A glutamate near the start of a helix, flanked by a short loop and a tyrosine, is the landmark of this site on a DUF5063 domain-containing protein from Bacteroidales. Beyond it lie a cluster of aspartates and a hydrophobic patch of methionine and leucine.

Target sequence: MKKESQTIFDKNVIEFVTVAAEFCAFLERAEGMKRKAFVDTTLKILPLLYLKASMLPKCETIGDEAPETYVTEEMYEVLRINLSDILAEKDDYLEVFLPDMAYSDQPIKKNISEDLADIYQDIRDFIFVFQLGLNETMNDSLAICQENFGMLWGQKLVNTLRALHDVKYNQEPDEEEETEEEDEYESDNDHCHCDDEDCHCEEGDCHCHDHGCHCHDDE

Starting minibinder, 66 residues: NSAPERLIKQAEKTLEKGAKEKGIKPEDIEELREALREFLENPTRQTYEELYYAVKRLQRKIQAAQ

Predicted structure:
């Protein structure tokens, strides 16, 4: 069998599968992440996934059977809910660049969590079949994944990427209620240690320089 | 076959599987049936997408029931 007749061994295919697996693993590990960290990381992974998908060599199905699936309702819902919990009130967006927007009088509400879960399902099902190692089913799963990138999950990825960009750059920063106490201050005049009983430096650094006690500094 | 024709066939097969599978609720089957009807009556990018993901939703539920 000639290597040229086996698209599934192309370096671009190997790289796509690698990034696709990391995308799935990242979403599977995301539970409990802080929203800022999740958004920052996803904004890097999604463009990379898109790039690698766009570089796939053209591939046509050999067989006529639909690929096997892997993702169950429980897997999908656990992942979707975990992502929804991370994004909270920033999960919702309105889809603004629909192919038929000129003919629709209603915006379509979308959720970033659902978009990511839908993309996850498409990619995870593909990886499952691809990793079985049967050349014909690997070829056909790749061809279908590539077709669906062009028709469905590629657009969903772009829409989600725009929504996440908006969360990071166009909305108010997260209001974390936890305030870091940065009482270490290392300016040249900031270290004071007062021994008298009228100096109360316990809640911060020393306040002794101006008013008997000068407390606090950070690095 | 075209992508719409393959999707319609996939939807019909998924409906058949769902009807035979224990633990599949009638409303889940009807959700896909309605999405298919909407696409056949008004084939747009939006109704195609809704059909595609309705198929995927029922497939996930069938997979869980197995």

All complexes here are computer models, and all binding outcomes are predicted from them rather than measured.

The binder docks mainly through its third helix. Its Arg60 meets that glutamate, target Glu73, its Tyr52, Tyr53 and Lys56 face the aspartates, and its Tyr48 rests on target Met151 and Leu152. Each step makes one or two swaps in the reference, the best binder so far, beginning with the starting design.

Could swapping Lys56 to His boost the binder's affinity for the target?

Prediction: No, it likely reduces binding sharply. Lys56, midway along the third helix, lies against target Gln121 and forms a salt bridge with Asp125. Histidine is shorter and mostly neutral, so it probably cannot replace that pairing. The variant has no reliably modeled placement, and the swap is dropped.

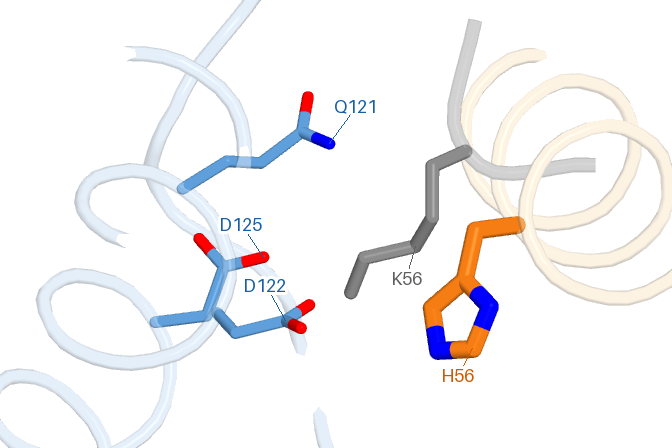
Lys56 to His, with the old side chain gray, the new one orange, and target Gln121, Asp122 and Asp125 blue. In every panel, a dashed line is a polar contact in that particular model; only those that persist from model to model count as bonds in the text.

Is the Gln63 to Asn variant likely to gain or lose affinity?

Prediction: Likely to gain a great deal. Near the helix's end, Gln63 simply leans on target Thr72. Asparagine keeps that contact and adds hydrogen bonds to target Thr69 and the Val71 backbone, although binder Tyr53 loses its bond to target Asp122. Being one carbon shorter apparently aligns the amide with the loop. This variant becomes the reference.

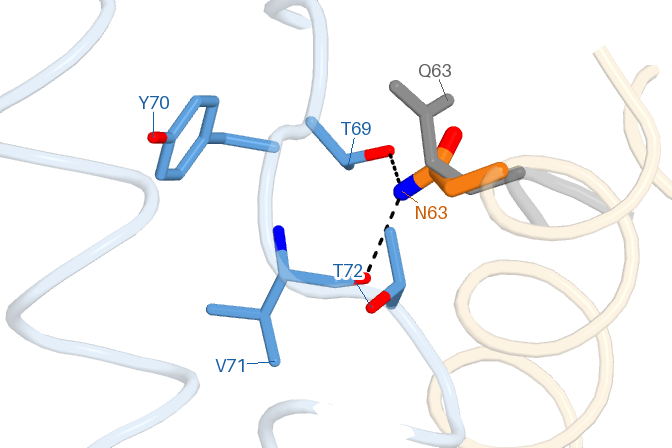
Gln63 to Asn beside target Thr69, Tyr70, Val71 and Thr72.

Weaker or stronger: the binder with Arg60 changed to Trp?

Prediction: Weaker. Arg60 nestles among target Val71, Thr72, Glu73, Tyr76 and Gln121. Tryptophan retains much of that packing and a hydrogen bond to Gln121, but forfeits the salt bridge and backbone hydrogen bond with Glu73. Binder Asn63 also loses both loop bonds. Binder Lys61 now pairs with target Glu73, seemingly too little compensation, and the reference stands.

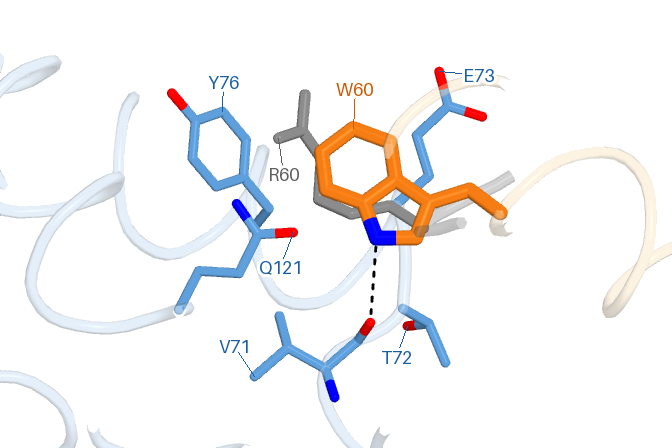
Arg60 to Trp among target Val71, Thr72, Glu73, Tyr76 and Gln121.

Is binding diminished in the variant combining Gln46 to Leu and Ala64 to Gln?

Prediction: No; it is enhanced. The original residues, at opposite ends of the third helix, hardly reach the target. Leu46 now rests against target Tyr103, while Gln64 lies along target Thr72, Glu73 and Glu74, hydrogen bonding to Thr72 and the Glu74 backbone. Binder Ala3 also meets target Met151. This step cannot divide the credit, and both swaps enter the reference alongside Asn63.

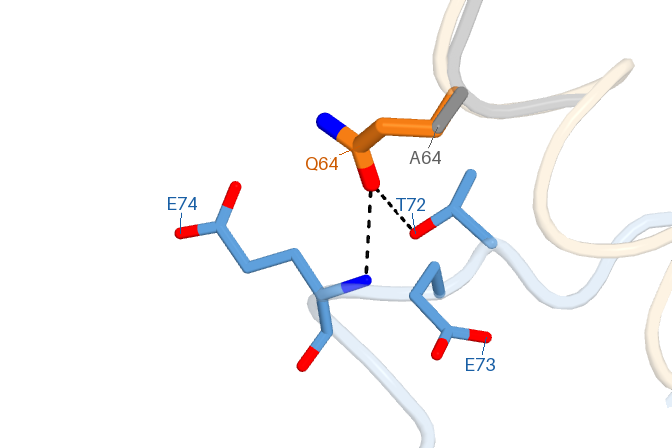
Ala64 to Gln beside target Thr72, Glu73 and Glu74.

After swapping Leu46 to Tyr and Asn63 to Tyr, does the binder attach better than before?

Prediction: No, it attaches far less well. Tyr46 contacts target Ile108 instead of Tyr103. Tyr63 lies against target Tyr70 and Thr72 without asparagine's hydrogen bonds, and binder Lys56 loses a salt bridge to target Asp122. The missing polar contacts may be responsible, but neither swap is isolated, and neither is kept.

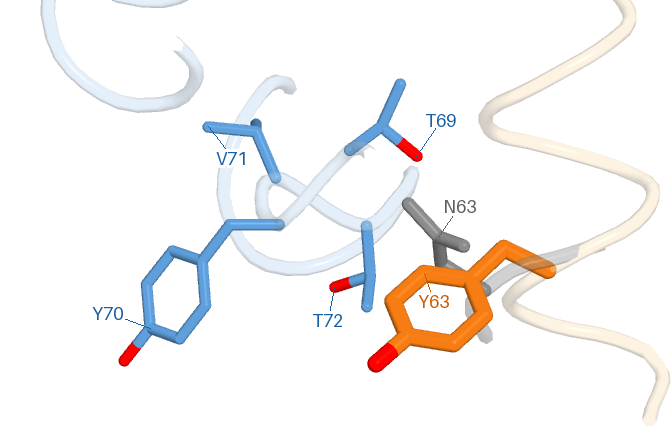
Asn63 to Tyr beside target Thr69, Tyr70, Val71 and Thr72.

Could swapping Arg60 to Val strengthen binding?

Prediction: No, it likely weakens binding greatly. Of arginine's many partners, valine reaches only target Thr72. The binder shifts, costing its Asn63 and Gln64 hydrogen bonds to the target loop. A short, nonpolar side chain seems unable to anchor this end of the helix, so arginine stays.

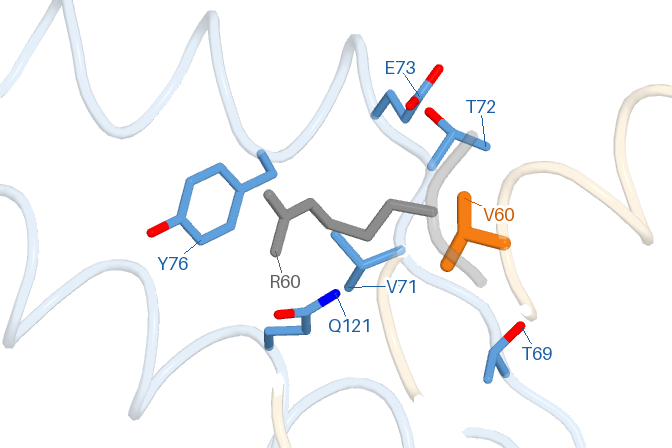
Arg60 to Val with target Val71, Thr72, Glu73, Tyr76 and Gln121.

Is a variant with Tyr48 to Glu and Lys56 to Ile likely to gain or lose affinity?

Prediction: Likely to lose heavily. In the reference, Tyr48 covers target Met151 and Leu152, and Lys56 bridges to target Asp122 and Asp125. Neither replacement holds a lasting contact, and the binder moves. A charge facing a hydrophobic patch and a hydrocarbon facing acids are both plausible mismatches. The pair is discarded.

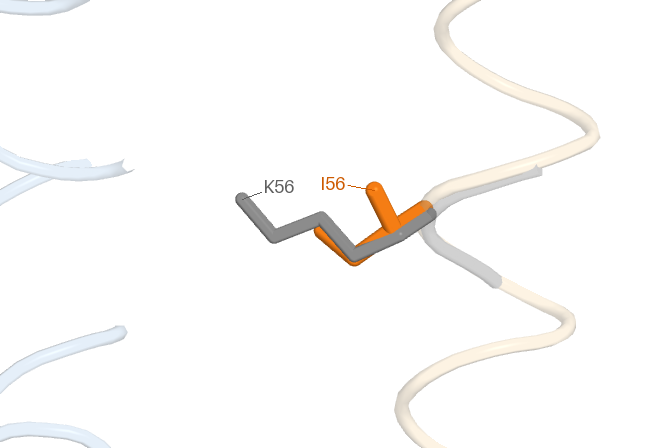
Lys56 to Ile, with the reference binder overlaid on the variant's pose.

Weaker or stronger: the binder with Arg60 changed to Leu?

Prediction: Much weaker. No dependable arrangement of the complex emerges, so there are no new contacts to interpret. Leucine offers hydrophobic bulk, but its side chain can neither pair with target Glu73 nor hydrogen bond to Gln121, which may explain the decline. The reference is unchanged.

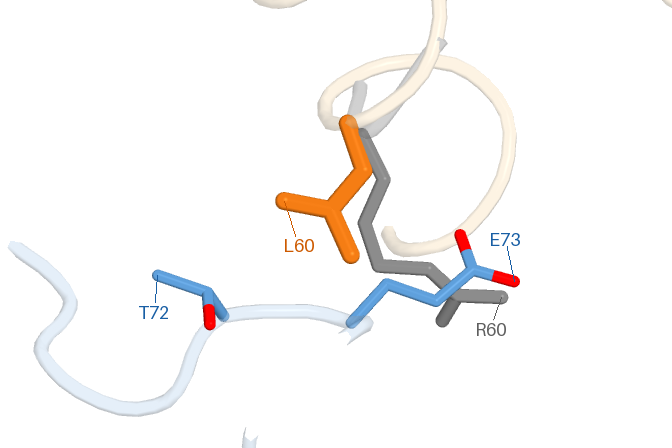
Arg60 to Leu near target Thr72 and Glu73, with the reference binder overlaid on the variant's pose.

Is binding diminished in the Tyr48 to Phe variant?

Prediction: No, it is essentially undiminished. Phenylalanine covers target Met151 and Leu152 as tyrosine does, suggesting that the ring does the work and the hydroxyl is dispensable. The salt bridge from binder Glu49 to target Lys156 disappears without evident cost. With no clear gain, the reference keeps tyrosine.

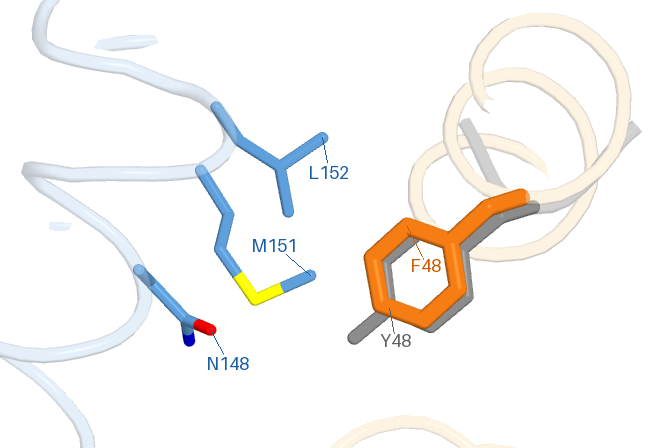
Tyr48 to Phe beside target Asn148, Met151 and Leu152.

Does the binder attach better after swapping Tyr53 to Asn and Gln59 to Ile?

Prediction: No, it attaches much less well. Tyr53 presses against target Asp118 and Lys156, which the smaller asparagine only grazes. Ile59 makes fuller contact with target Thr69, but binder Lys56 loses its bridge to target Asp125. Removing the ring may loosen the middle of the interface, though isoleucine could share the blame. Neither is retained.

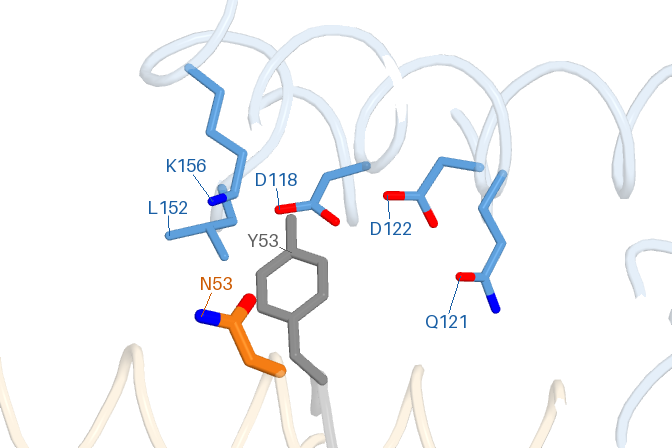
Tyr53 to Asn among target Asp118, Gln121, Asp122, Leu152 and Lys156.

Could swapping Gln64 to Thr boost affinity?

Prediction: No, it likely reduces binding. Threonine hydrogen bonds to the backbone of target Glu73 but gives up glutamine's packing and its bonds to Thr72 and Glu74. It is probably too short to span this stretch. A new salt bridge from binder Lys61 to target Glu73 does not appear to compensate, and glutamine stays.

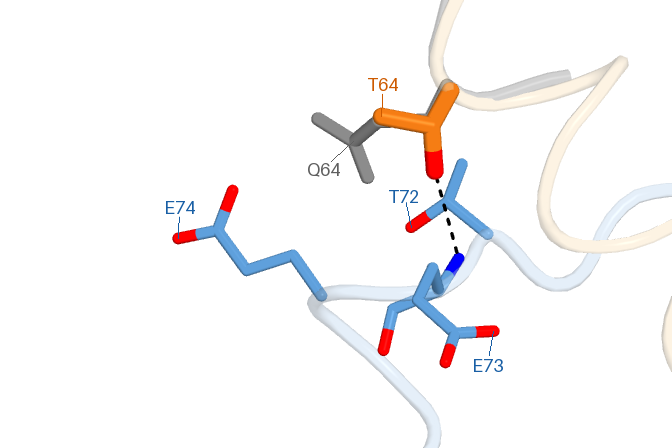
Gln64 to Thr beside target Thr72, Glu73 and Glu74.

Is affinity likely to rise or fall with Arg60 to Ser and Asn63 to Leu together?

Prediction: Likely to fall steeply. The binder adopts a different pose, in which neither new residue finds a consistent partner. Serine lacks arginine's reach and charge, and leucine lacks asparagine's amide, so together they presumably release target Glu73 and the neighboring loop. Both swaps are set aside.

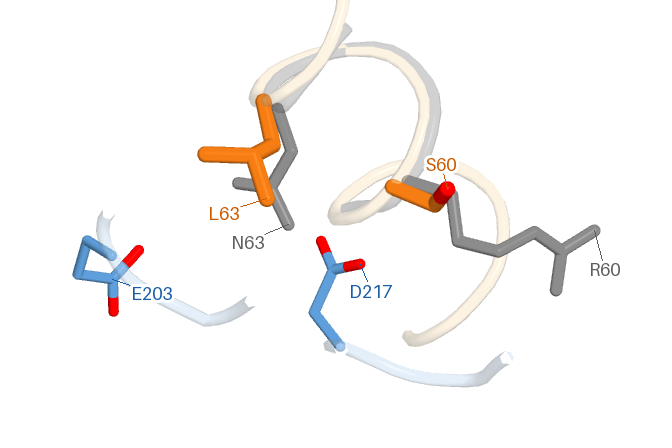
Arg60 to Ser and Asn63 to Leu near target Glu203 and Asp217, with the reference binder overlaid on the variant's pose.

Weaker or stronger: the binder with Gln64 changed to Arg?

Prediction: Weaker. Although target Glu73 and Glu74 are nearby, arginine pairs with neither and merely brushes Thr72. Glutamine's hydrogen bonds and packing are gone, suggesting that fit matters more here than complementary charge. The reference keeps Gln64.

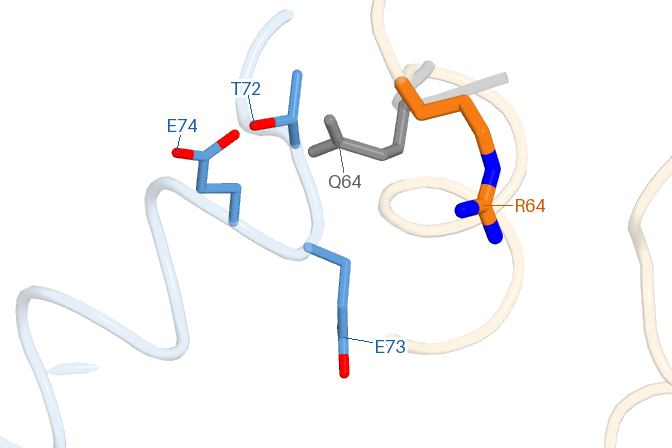
Gln64 to Arg beside target Thr72, Glu73 and Glu74.

Is binding diminished in the Leu46 to Glu variant?

Prediction: No, it stays about level. Glutamate gives up leucine's contact with target Tyr103 and only skims Asp100 and Met101. Tolerance of so different a side chain suggests that this edge of the interface contributes little. Leucine remains in the reference.

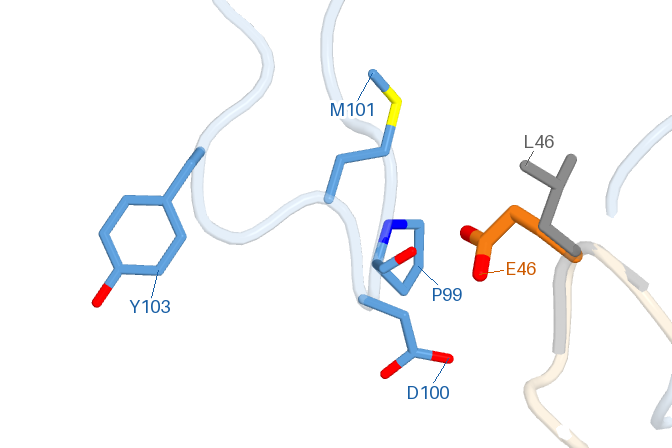
Leu46 to Glu near target Pro99, Asp100, Met101 and Tyr103.

After swapping Leu46 to Gln and Asn63 to Val, does the binder attach better?

Prediction: No, it attaches less well. Gln46 leaves target Tyr103 and scarcely reaches Ile108. Val63 touches target Thr69 but cannot make asparagine's side-chain hydrogen bonds. Given the tolerance just seen at binder position 46, valine is the likelier cause, though it is not tested alone. Neither swap carries forward.

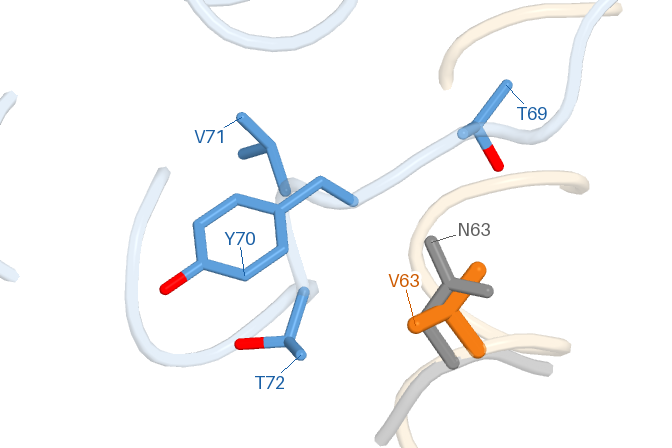
Asn63 to Val beside target Thr69, Tyr70, Val71 and Thr72.

Could returning Asn63 to Gln boost affinity?

Prediction: No, it likely reduces binding. Glutamine here hydrogen bonds to target Thr69 and lies along Tyr70, Val71 and Thr72, but misses the bond to the Val71 backbone. Binder Arg60 also loses contact with that valine. Precise amide placement seems to outweigh broader packing, so asparagine stays.

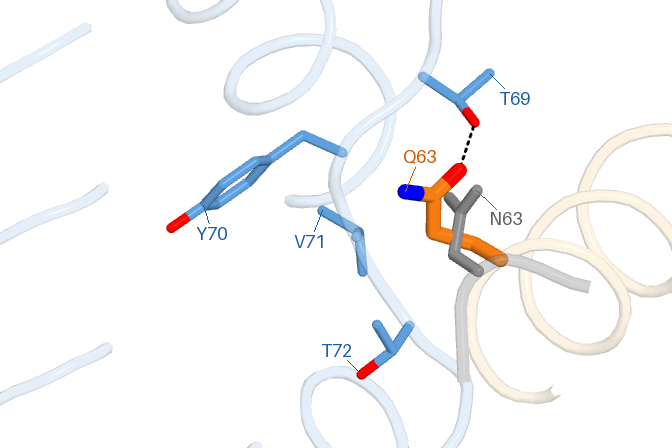
Asn63 to Gln beside target Thr69, Tyr70, Val71 and Thr72.

Is the Leu46 to Val variant likely to gain or lose affinity?

Prediction: Likely neither; affinity probably holds. Valine loses the contact with target Tyr103 and just grazes Met101, while binder Arg45 settles against target Met151. Binder position 46 again looks permissive, and the reference stands.

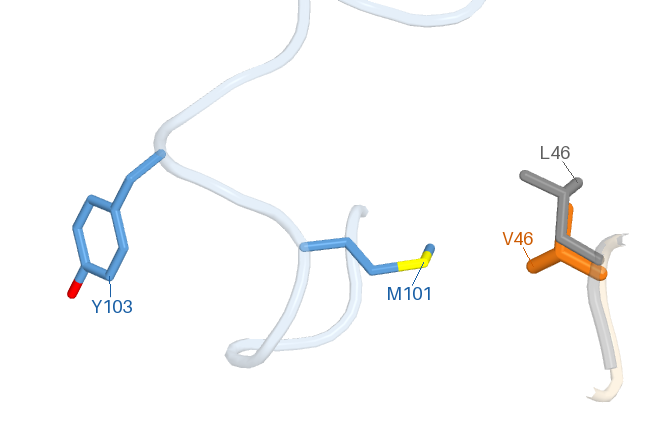
Leu46 to Val near target Met101 and Tyr103.

The best design overall carries Gln46 to Leu, Gln63 to Asn and Ala64 to Gln. Its interface is modeled with confidence, and it is predicted to bind far better than the starting design.

Final sequence: NSAPERLIKQAEKTLEKGAKEKGIKPEDIEELREALREFLENPTRLTYEELYYAVKRLQRKINQAQ

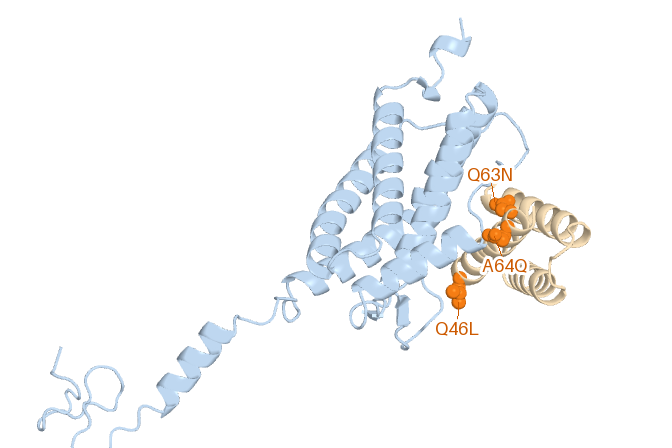
The final complex, with the target pale blue, the binder pale orange, and side chains that differ from the start as orange spheres.

For this target, the predictions favor a helix with closely fitted polar side chains facing target Thr69 through Glu74. Binder position 60 calls for arginine, which combines extensive packing with a salt bridge to target Glu73. Binder position 63 prefers asparagine, whose short amide bonds to the loop, and position 64 prefers glutamine to threonine or arginine.

Farther along the binder, the models favor Lys56 against the aspartates and an aromatic ring at position 48 over target Met151 and Leu152. Binder Tyr53 appears worth keeping, though it is changed only in a pair, and Tyr52 hydrogen bonds to target Asp122 and Asn148 but goes untested. Binder position 46 accepts leucine, valine or glutamate about equally. The predictions argue against removing the positive charges at binder positions 56 and 60, trading fitted hydrogen bonds for hydrophobic bulk, or adding a positive charge merely because acids are nearby.